# Shaping an antibody interface on the sulfur carrier protein ThiS

The target, ThiS from Pseudomonadota: MPKTEGGGNKLKTENTINIEINTTPFQVAKQSTVESALTEFNAKPPYAVLLNEQFLPNSLYPRTRLTEGDKLEVISAIQGG

The starting antibody Fv, with heavy (HC) and light (LC) chain variable domains: VH: QVQLVESGGGVAQPGRSLRLSCAASGFTFSDYVMHWVRQAPGKGLEWVAGILHDGDIKYYTDSVKGRFTISRDNSRSTLYLDINSLRAEDTAVYYCARGAGLSGPRGLDLWGLGTLVTVSS VL: DIQVTQSPSSLSAFVGDRVTITCRASQGIGNRLNWYQQKPGRAPKLLISSATTLQRGVPSRFTASGSGTHFTLTISSLQPEDFATYYCQQYGVGLRLAFGGGTKVDIK

Predicted structure:
């Protein structure tokens, strides 16, 4: 009997890329922007974003396209001061 | 020359307060996350606090939360640590360190020489 | 909370020895680990970022490897200027950082 891990949902890997968000694997459509990935991640303001270990200004979120293996860090105010 | 210079350390009694300052020069301060890291005499490094480039987000180690406040004044290229309700275990050299920014590595690639805080009980 | 544990806490070695320092994370952290060198009375110096990336100006006798939960720093031929304390440091949970307990490398 073949085993299928991870449930029964069909994956469309030919049309997706694999990235990381906050150390967790995440799939997005090819040509996705940082803005669209943040929406799929359900990021809640205020936050800042690092792309591949460097800050990305928020003005660039809609124009920055993701590629296979990109690493996003979403830094939020989850710790009070 | 790229540098960080801490000041404001000294001897204090338990329960008192101090303000540490860190003056940055030779780079665009507002592009970087900044951190405070401390080291008790003869002990290892302990991360204390971090602050986002624009000051909007702050993180603290649990032992200082509610007593310490990290802040920055980007117009003066200066990082601060307000230390309230001092305890004996706060005795340490306090380092200012540059973290993630628009360029450079994800590590703490620039450190000051540190300022000593001694809490005498 | 992700903890990082270094071993050994100290070691003694001769000039020319190969030394290896280990850092273990309590959970998988990918490549999100840095290494620092600190000499007495001095601030730490970043040696390795992101598990394996040698920083500019760091001698090539320093190498690092690992991912996930197990990381090593190796000095292939120990030099007199390498006697110091070495720290690993985890990152990637917001701005929170965590240092290992350090490894003191002494002259034998």
């Amino acid at each position: 009997m073949p085993k299928t891990e991870g449930g029964g949902n069909k994956l469309k890997t030919e049309n997706t890329i694999n990235i990381e968000i906050n150390t967790t694997p995440f799939q997005v459509a090819k040509q996705s922007t940082v803005e669209s990935a943040l929406t799929e991640f359900n990021a809640k303001p205020p936050y800042a974003v690092l792309l591949n270990e460097q800050f990305l200004p928020n003005s660039l979120y809609p124009r920055t396209r993701l590629t296979e293996g990109d690493k996003l860090e979403v830094i939020s105010a989850i710790q009070g001061g | 020359q790229v540098q960080l210079v801490e000041s404001g350390g000294g001897v204090a009694q338990p329960g008192r307060s101090l303000r540490l300052s860190c003056a940055a020069s030779g780079f665009t301060f507002s592009d970087y996350v900044m951190h405070w890291v401390r080291q008790a005499p003869g002990k290892g490094l302990e991360w204390v606090a971090g602050i986002l480039h624009d000051g909007d987000i702050k993180y603290y180690t649990d032992s200082v939360k509610g007593r310490f406040t990290i802040s920055r004044d980007n117009s003066r290229s200066t990082l601060y640590l307000d230390i309230n309700s001092l305890r004996a275990e706060d005795t340490a050299v306090y380092y200012c360190a540059r973290g993630a920014g628009l360029s450079g590595p994800r590590g703490l690639d620039l450190w000051g020489l540190g300022t000593l805080v001694t809490v005498s009980s | 909370d992700i903890q990082v544990t270094q071993s050994p806490s100290s070691l003694s070695a001769f000039v020319g020895d190969r030394v290896t320092i280990t850092c273990r994370a309590s959970q998988g952290i990918g490549n999100r680990l840095n290494w620092y060198q600190q000499k007495p009375g001095r601030a730490p110096k970043l040696l390795i970022s992101s598990a394996t990336t040698l920083q500019r100006g760091v001698p090539s006798r320093f190498t690092a490897s690992g991912s996930g939960t197990h990381f090593t720093l190796t000095i292939s031929s120990l030099q007199p200027e390498d006697f110091a304390t070495y720290y690993c440091q985890q990152y990637g949970v917001g701005l929170r950082l965590a240092f290992g307990g350090g490894t003191k490398v002494d002259i034998k």

The site on ThiS includes strand residues Ala48, Leu50, Glu73 and Ile75, a loop from Glu53 to Pro57, and the tail ending at Gly81. Antibody residues are marked HC or LC and numbered sequentially along each chain; unmarked residues belong to ThiS. All structures and outcomes here come from computation, and none from measurement.

## CDR-H3 and the target's Glu53–Pro57 loop

What does HC p.Arg106Gly do to the starting design?

Result: The variant comes out far behind in the prediction. HC Arg106 lies against Leu50 and Glu53 and forms a salt bridge with Glu73. Glycine offers neither reach nor charge, which probably explains why no reliable complex emerges.

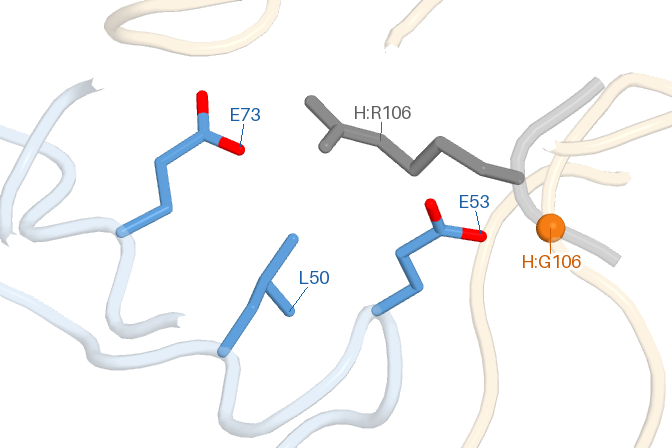
HC p.Arg106Gly beside Leu50, Glu53 and Glu73, with the old side chain gray, the new one orange and target residues blue. These views use one predicted model apiece and draw its polar contacts as dashes; the description keeps to bonds found in a majority of the models.

How does HC p.Leu102Phe + LC p.Thr52Ser + LC p.Tyr91Phe fare?

Result: It comes out ahead in the prediction and becomes the best design so far. In CDR-H3, HC Phe102 keeps the leucine's contacts with Phe55 and Pro57 and adds Leu56, while HC Ala100 settles against Phe55. LC Phe91 gives up the tyrosine's hydrogen bond to Glu53, LC Arg32 leaves Thr23, and LC position 52 has no lasting contact either way. Broader hydrophobic coverage may drive the gain, but no replacement is tested alone.

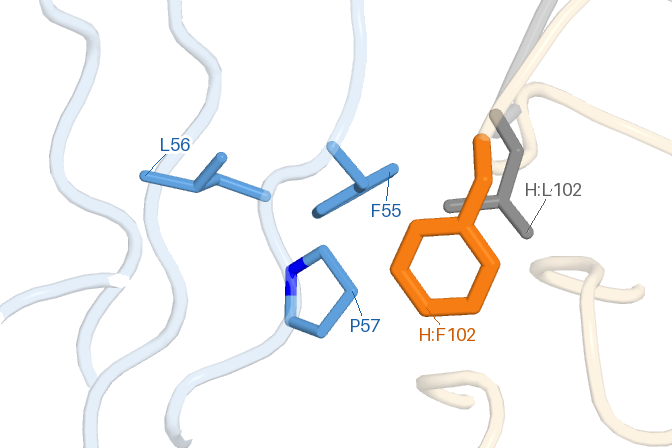
HC p.Leu102Phe with Phe55, Leu56 and Pro57.

What follows from HC p.Gly101Ser?

Result: The prediction puts it behind the best design so far. HC Gly101 grazes Gln54 and Phe55, whereas serine grazes only Phe55. Even a small side chain may hinder the backbone's approach to the target loop.

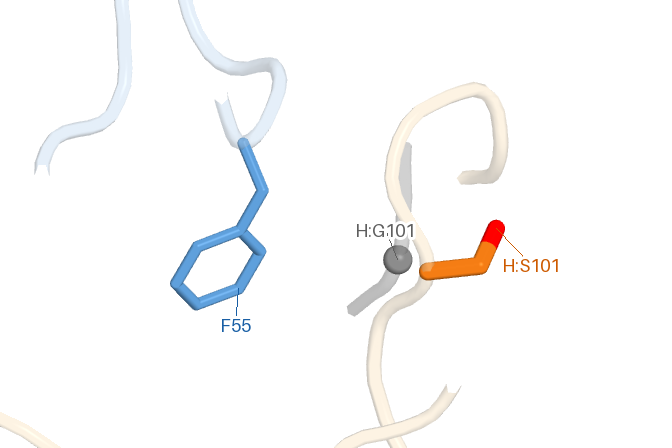
HC p.Gly101Ser next to Phe55.

And HC p.Ala100Gly + HC p.Phe102Tyr?

Result: This pair moves ahead in the prediction and is carried forward. HC Tyr102 covers Phe55, Leu56 and Pro57 as phenylalanine does. HC Gly100 only brushes Phe55, and HC Leu52 loses its contact there, but the HC Gly101 backbone gains a hydrogen bond to Gln54 and LC Arg32 meets Glu53. A more flexible CDR-H3 may seat better, though either replacement could be responsible.

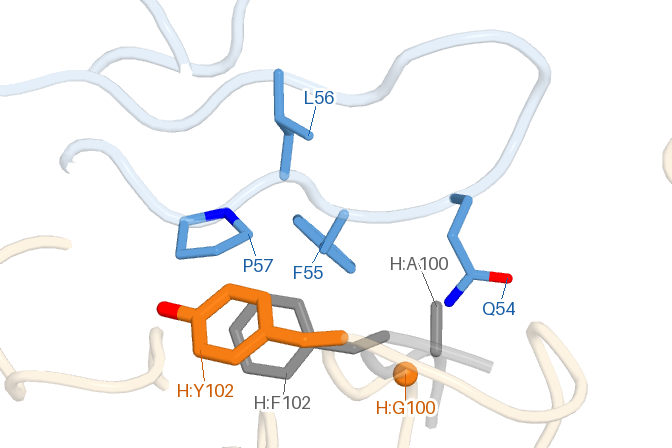
HC p.Ala100Gly + HC p.Phe102Tyr along Gln54, Phe55, Leu56 and Pro57.

Where does HC p.Gly101Leu + HC p.Gly104Ser + LC p.Arg32Asn land?

Result: Far behind in the prediction, without a dependable binding mode. Both glycines sit by Gln54, where added side chains could crowd the loop, and asparagine lacks the charge and length that LC Arg32 brings to Glu53. The individual costs cannot be separated.

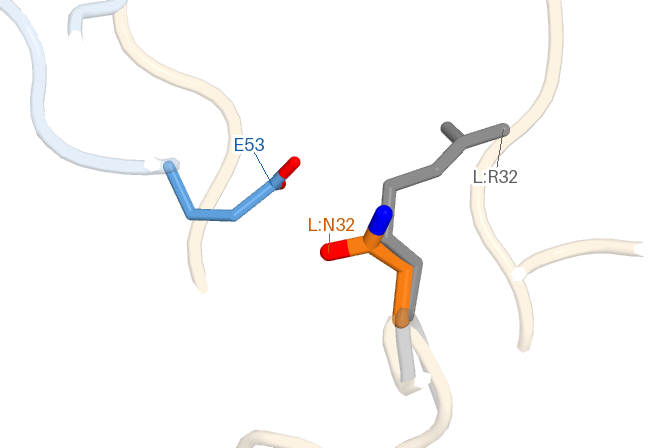
LC p.Arg32Asn near Glu53, overlaid on the earlier design's pose.

## Around Ile75, Phe55 and Glu53

What happens with HC p.Tyr59His + HC p.Tyr102Ile + LC p.Leu95Met?

Result: The variant falls far behind in the prediction and has no trustworthy placement. HC Tyr59 rests on Ile75 and Gln79 and hydrogen-bonds to the Ser76 backbone, which the shorter histidine may not reach. The other replacements remove the ring over Phe55 through Pro57 and alter the LC Leu95 contact with Ile75. Any of these could matter.

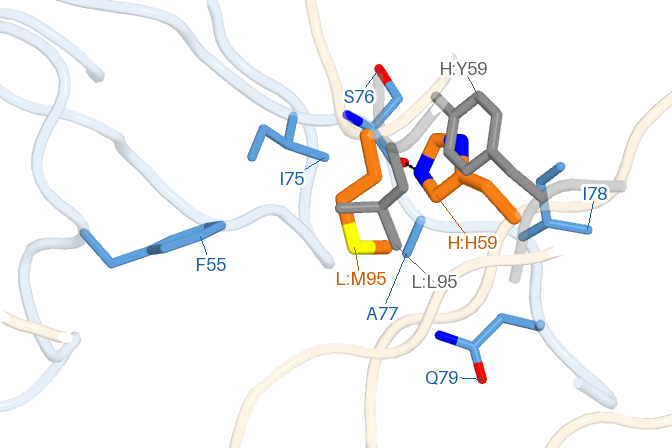
HC p.Tyr59His + LC p.Leu95Met around Phe55, Ile75, Ser76 and Gln79.

How does HC p.Val33Tyr + HC p.Asp56Pro + LC p.Asn31Lys compare?

Result: It trails by a wide margin in the prediction, and its docking is uncertain. HC Val33 fits against Phe55, where tyrosine may be too bulky. HC Asp56 only skims Pro46, but proline could distort CDR-H2, while LC Asn31 has no persistent target contact. The cause remains unresolved.

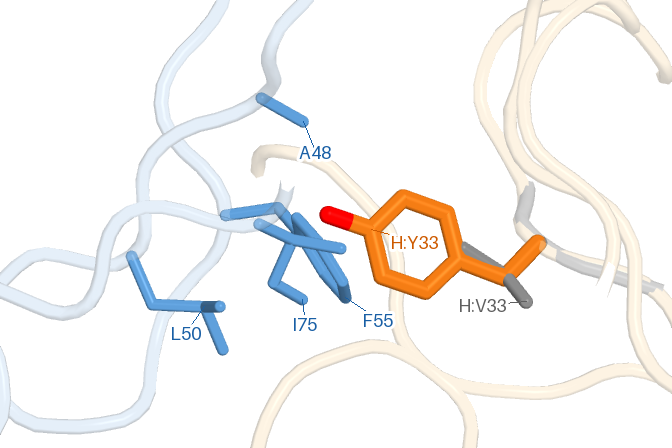
HC p.Val33Tyr among Ala48, Leu50, Phe55 and Ile75, overlaid on the earlier design's pose.

What comes of HC p.Ser103Thr + LC p.Arg32Pro?

Result: The prediction has it about level, so the best design so far stays. HC Thr103 grazes Gln54 as serine does, and LC Pro32 still touches Glu53. The salt bridge from HC Arg106 to Glu73 disappears, suggesting that neither this bridge nor a charge at LC position 32 is indispensable at this stage.

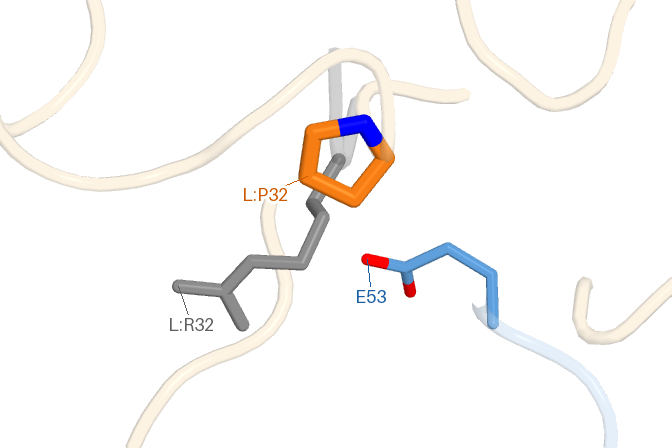
LC p.Arg32Pro beside Glu53.

## CDR-H2 and CDR-L3 along the target's strands

What is the effect of HC p.Leu52Ile?

Result: It comes out ahead in the prediction and is kept. Both side chains contact Ala48, but with isoleucine, LC Arg32 gains salt bridges to Glu53 and Glu73, while HC Ile57 loses Ala77. Branching nearer the backbone may shift how the antibody sits, improving charge pairing elsewhere.

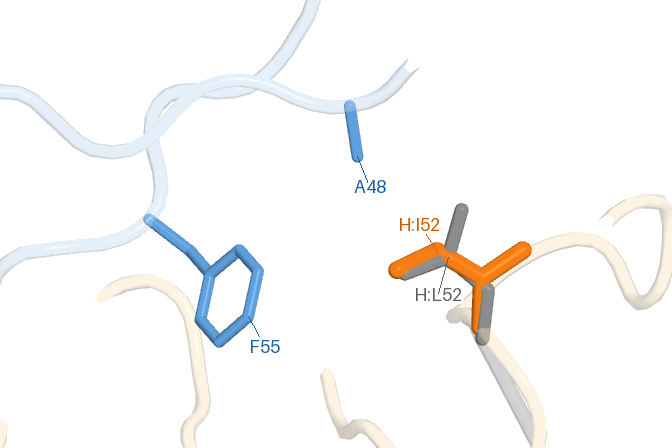
HC p.Leu52Ile with Ala48 and Phe55.

How does LC p.Leu95Arg do?

Result: The prediction leaves it far behind, with no credible complex. LC Leu95 makes a hydrophobic contact with Ile75, and a long, charged side chain is probably hard to bury there.

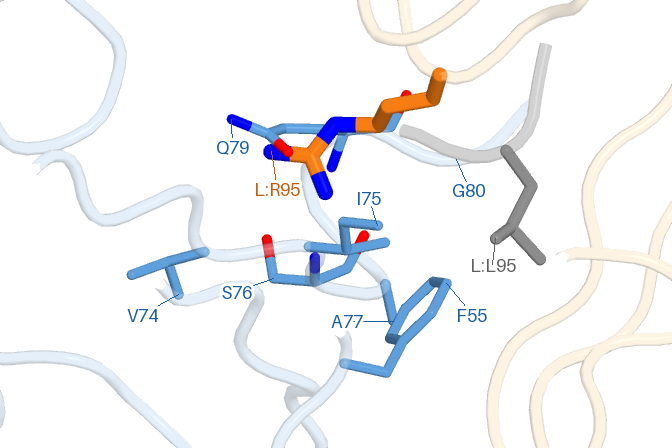
LC p.Leu95Arg near Phe55, Ile75 and Ser76, overlaid on the earlier design's pose.

What about its neighbor, LC p.Arg96Gly?

Result: This variant also lands far behind in the prediction, its placement unresolved. LC Arg96 has only a glancing contact with Gly81, too little to explain the loss. The arginine might support the shape of CDR-L3.

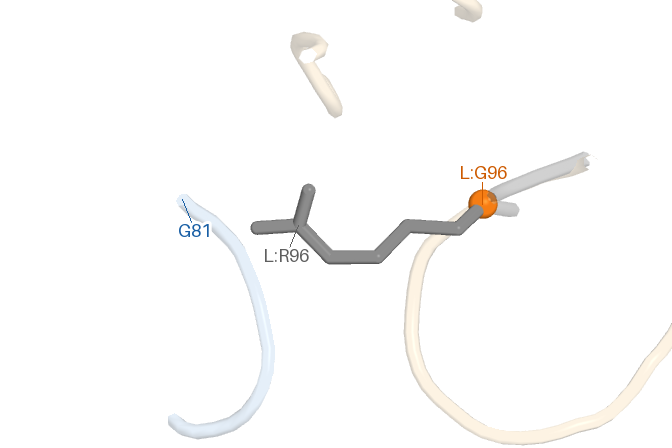
LC p.Arg96Gly near Gly81, overlaid on the earlier design's pose.

What does HC p.Ile52Leu + HC p.Gly100Ala + LC p.Phe91Tyr bring?

Result: Restoring these starting residues puts the variant behind in the prediction. HC Leu52 and HC Ala100 regain Phe55, LC Tyr91 again hydrogen-bonds to Glu53, and HC Ile57 recovers Ala77. However, the backbones of HC Gly101 and HC Tyr102 lose their hydrogen bonds to Gln54, and LC Arg32 no longer lies against Glu53. Close seating of CDR-H3 seems to count for more than the recovered contacts.

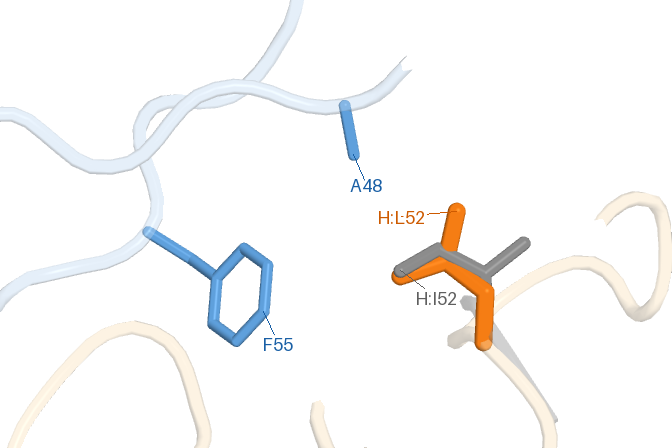
HC p.Ile52Leu beside Ala48 and Phe55.

## The hydrophobic face and its acidic edge

How does HC p.Tyr59Thr + HC p.Tyr102Phe + HC p.Arg106Ala turn out?

Result: It drops far behind in the prediction, with no settled binding mode. Threonine is unlikely to span Ile75, Gln79 and Gly80 or reach the Ser76 backbone as HC Tyr59 does. Alanine cannot replace the salt bridges from HC Arg106 to Glu53 and Glu73. Phenylalanine at HC position 102 is accepted in an earlier variant, so the other two replacements are likelier causes.

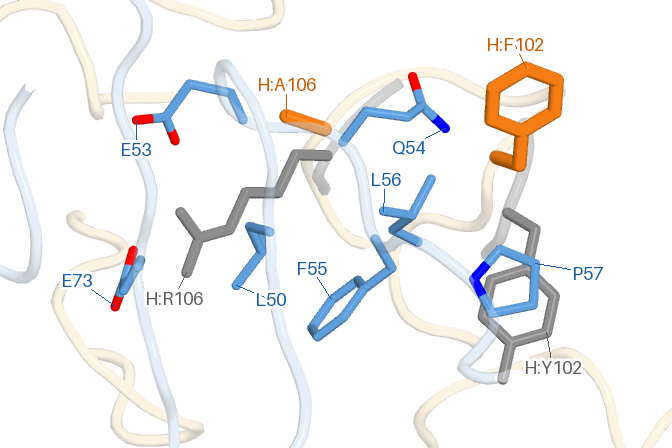
HC p.Tyr102Phe + HC p.Arg106Ala with Leu50, Glu53 through Pro57, and Glu73, overlaid on the earlier design's pose.

What happens with HC p.Ile52Asp?

Result: The prediction places it far behind and finds no convincing complex. Aspartate brings a negative charge to the spot facing Ala48. Since leucine and isoleucine both fit there, the likely problem is burying a carboxylate against a nonpolar surface.

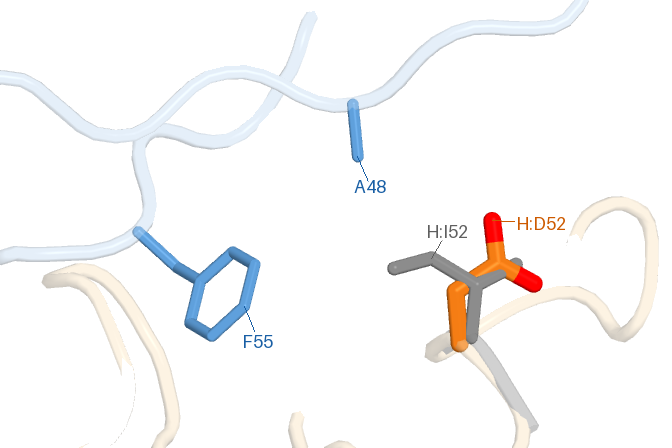
HC p.Ile52Asp near Ala48 and Phe55, overlaid on the earlier design's pose.

Where does HC p.Val33Ile + HC p.Gly101Val + LC p.Arg32Tyr stand?

Result: Far behind in the prediction, and without a reliable orientation. Isoleucine adds bulk against Phe55, valine may obstruct the backbone hydrogen bond to Gln54, and tyrosine cannot form salt bridges with Glu53 and Glu73. The blame cannot be divided, though every side chain tried at HC position 101 accompanies a setback.

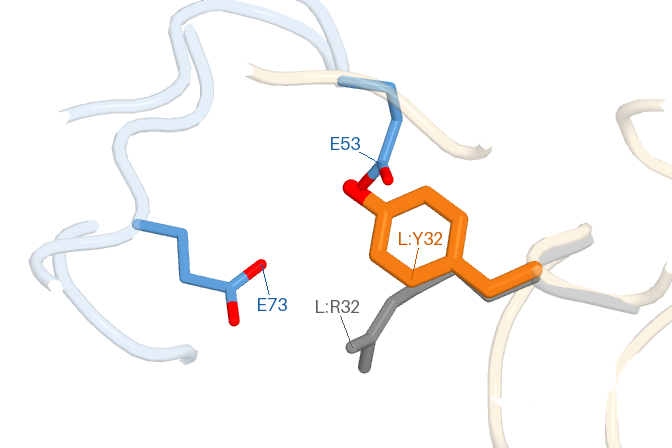
LC p.Arg32Tyr with Glu53 and Glu73, overlaid on the earlier design's pose.

And HC p.Val33Glu + HC p.Ile57Leu + LC p.Gly94Val?

Result: The variant ends up far behind in the prediction, with no well-defined complex. Glutamate puts a charge beside Phe55, and leucine reshapes the contact of HC Ile57 with Pro46, Tyr47, Ile75 and Ser76. Valine adds bulk where LC Gly94 skims Glu73 and Ile75. Each is a plausible cause.

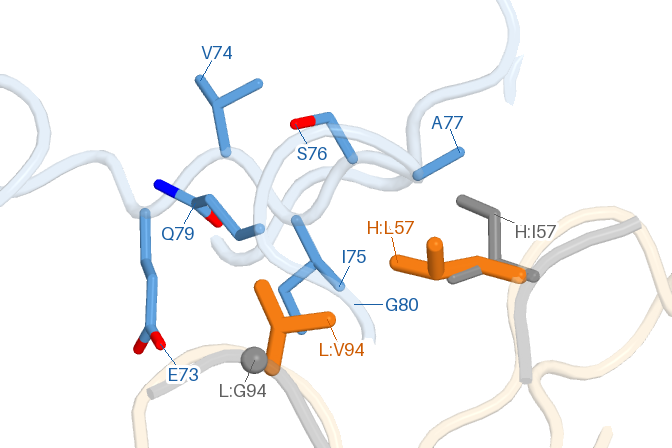
HC p.Ile57Leu + LC p.Gly94Val along Glu73 through Ala77, overlaid on the earlier design's pose.

What does HC p.Ile57Gly do?

Result: It comes out far behind in the prediction and cannot be placed with confidence. HC Ile57 links the Pro46 and Tyr47 stretch to Ile75 and Ser76. Removing its side chain probably leaves a gap between them.

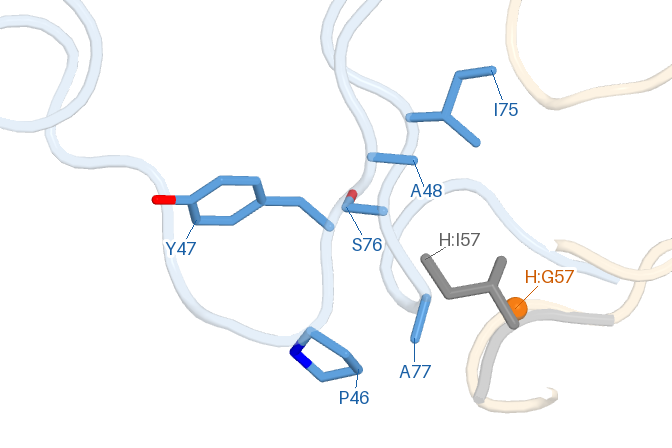
HC p.Ile57Gly among Pro46, Tyr47, Ile75 and Ser76, overlaid on the earlier design's pose.

## What ThiS wants from a binder

The best design overall carries HC p.Leu52Ile + HC p.Ala100Gly + HC p.Leu102Tyr + LC p.Thr52Ser + LC p.Tyr91Phe. It comes out far ahead of the start in the prediction, with a confidently modelled interface.

Its sequence: VH: QVQLVESGGGVAQPGRSLRLSCAASGFTFSDYVMHWVRQAPGKGLEWVAGIIHDGDIKYYTDSVKGRFTISRDNSRSTLYLDINSLRAEDTAVYYCARGGGYSGPRGLDLWGLGTLVTVSS VL: DIQVTQSPSSLSAFVGDRVTITCRASQGIGNRLNWYQQKPGRAPKLLISSASTLQRGVPSRFTASGSGTHFTLTISSLQPEDFATYYCQQFGVGLRLAFGGGTKVDIK

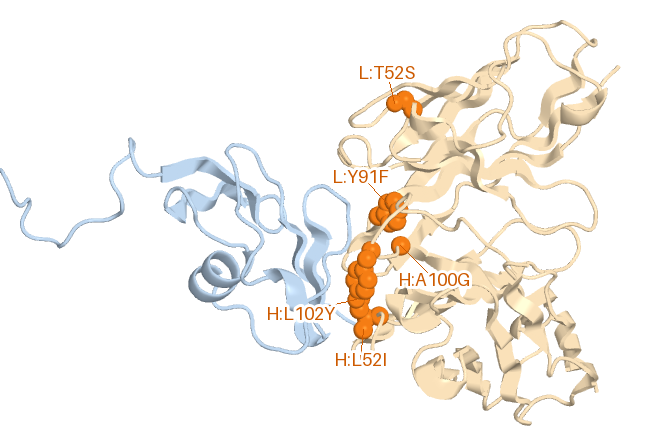
The whole final complex, with ThiS pale blue, the antibody pale orange and side chains that differ from the start as orange spheres.

The predictions favor closely fitted hydrophobic side chains on the target's strands: HC Ile52 on Ala48, and HC Ile57 and LC Leu95 around Ile75. They also favor an aromatic ring at HC position 102 across Phe55, Leu56 and Pro57. HC Val33 and HC His53 border Phe55, and HC Tyr59 reaches the Ser76 backbone and the tail, though none of these is tested alone.

Glycine is preferred at HC position 101, and possibly 100, apparently letting the CDR-H3 backbone hydrogen-bond to Gln54. At the acidic edge, the favored design meets Glu53 and Glu73 with HC Arg106 and LC Arg32, with firmer evidence for the former.

The predictions argue against charges at HC position 52 or LC position 95, and against any of the side chains tried at HC position 101. They also disfavor trimming HC Ile57, HC Arg106 or LC Arg96 to glycine, even though LC Arg96 scarcely meets the target.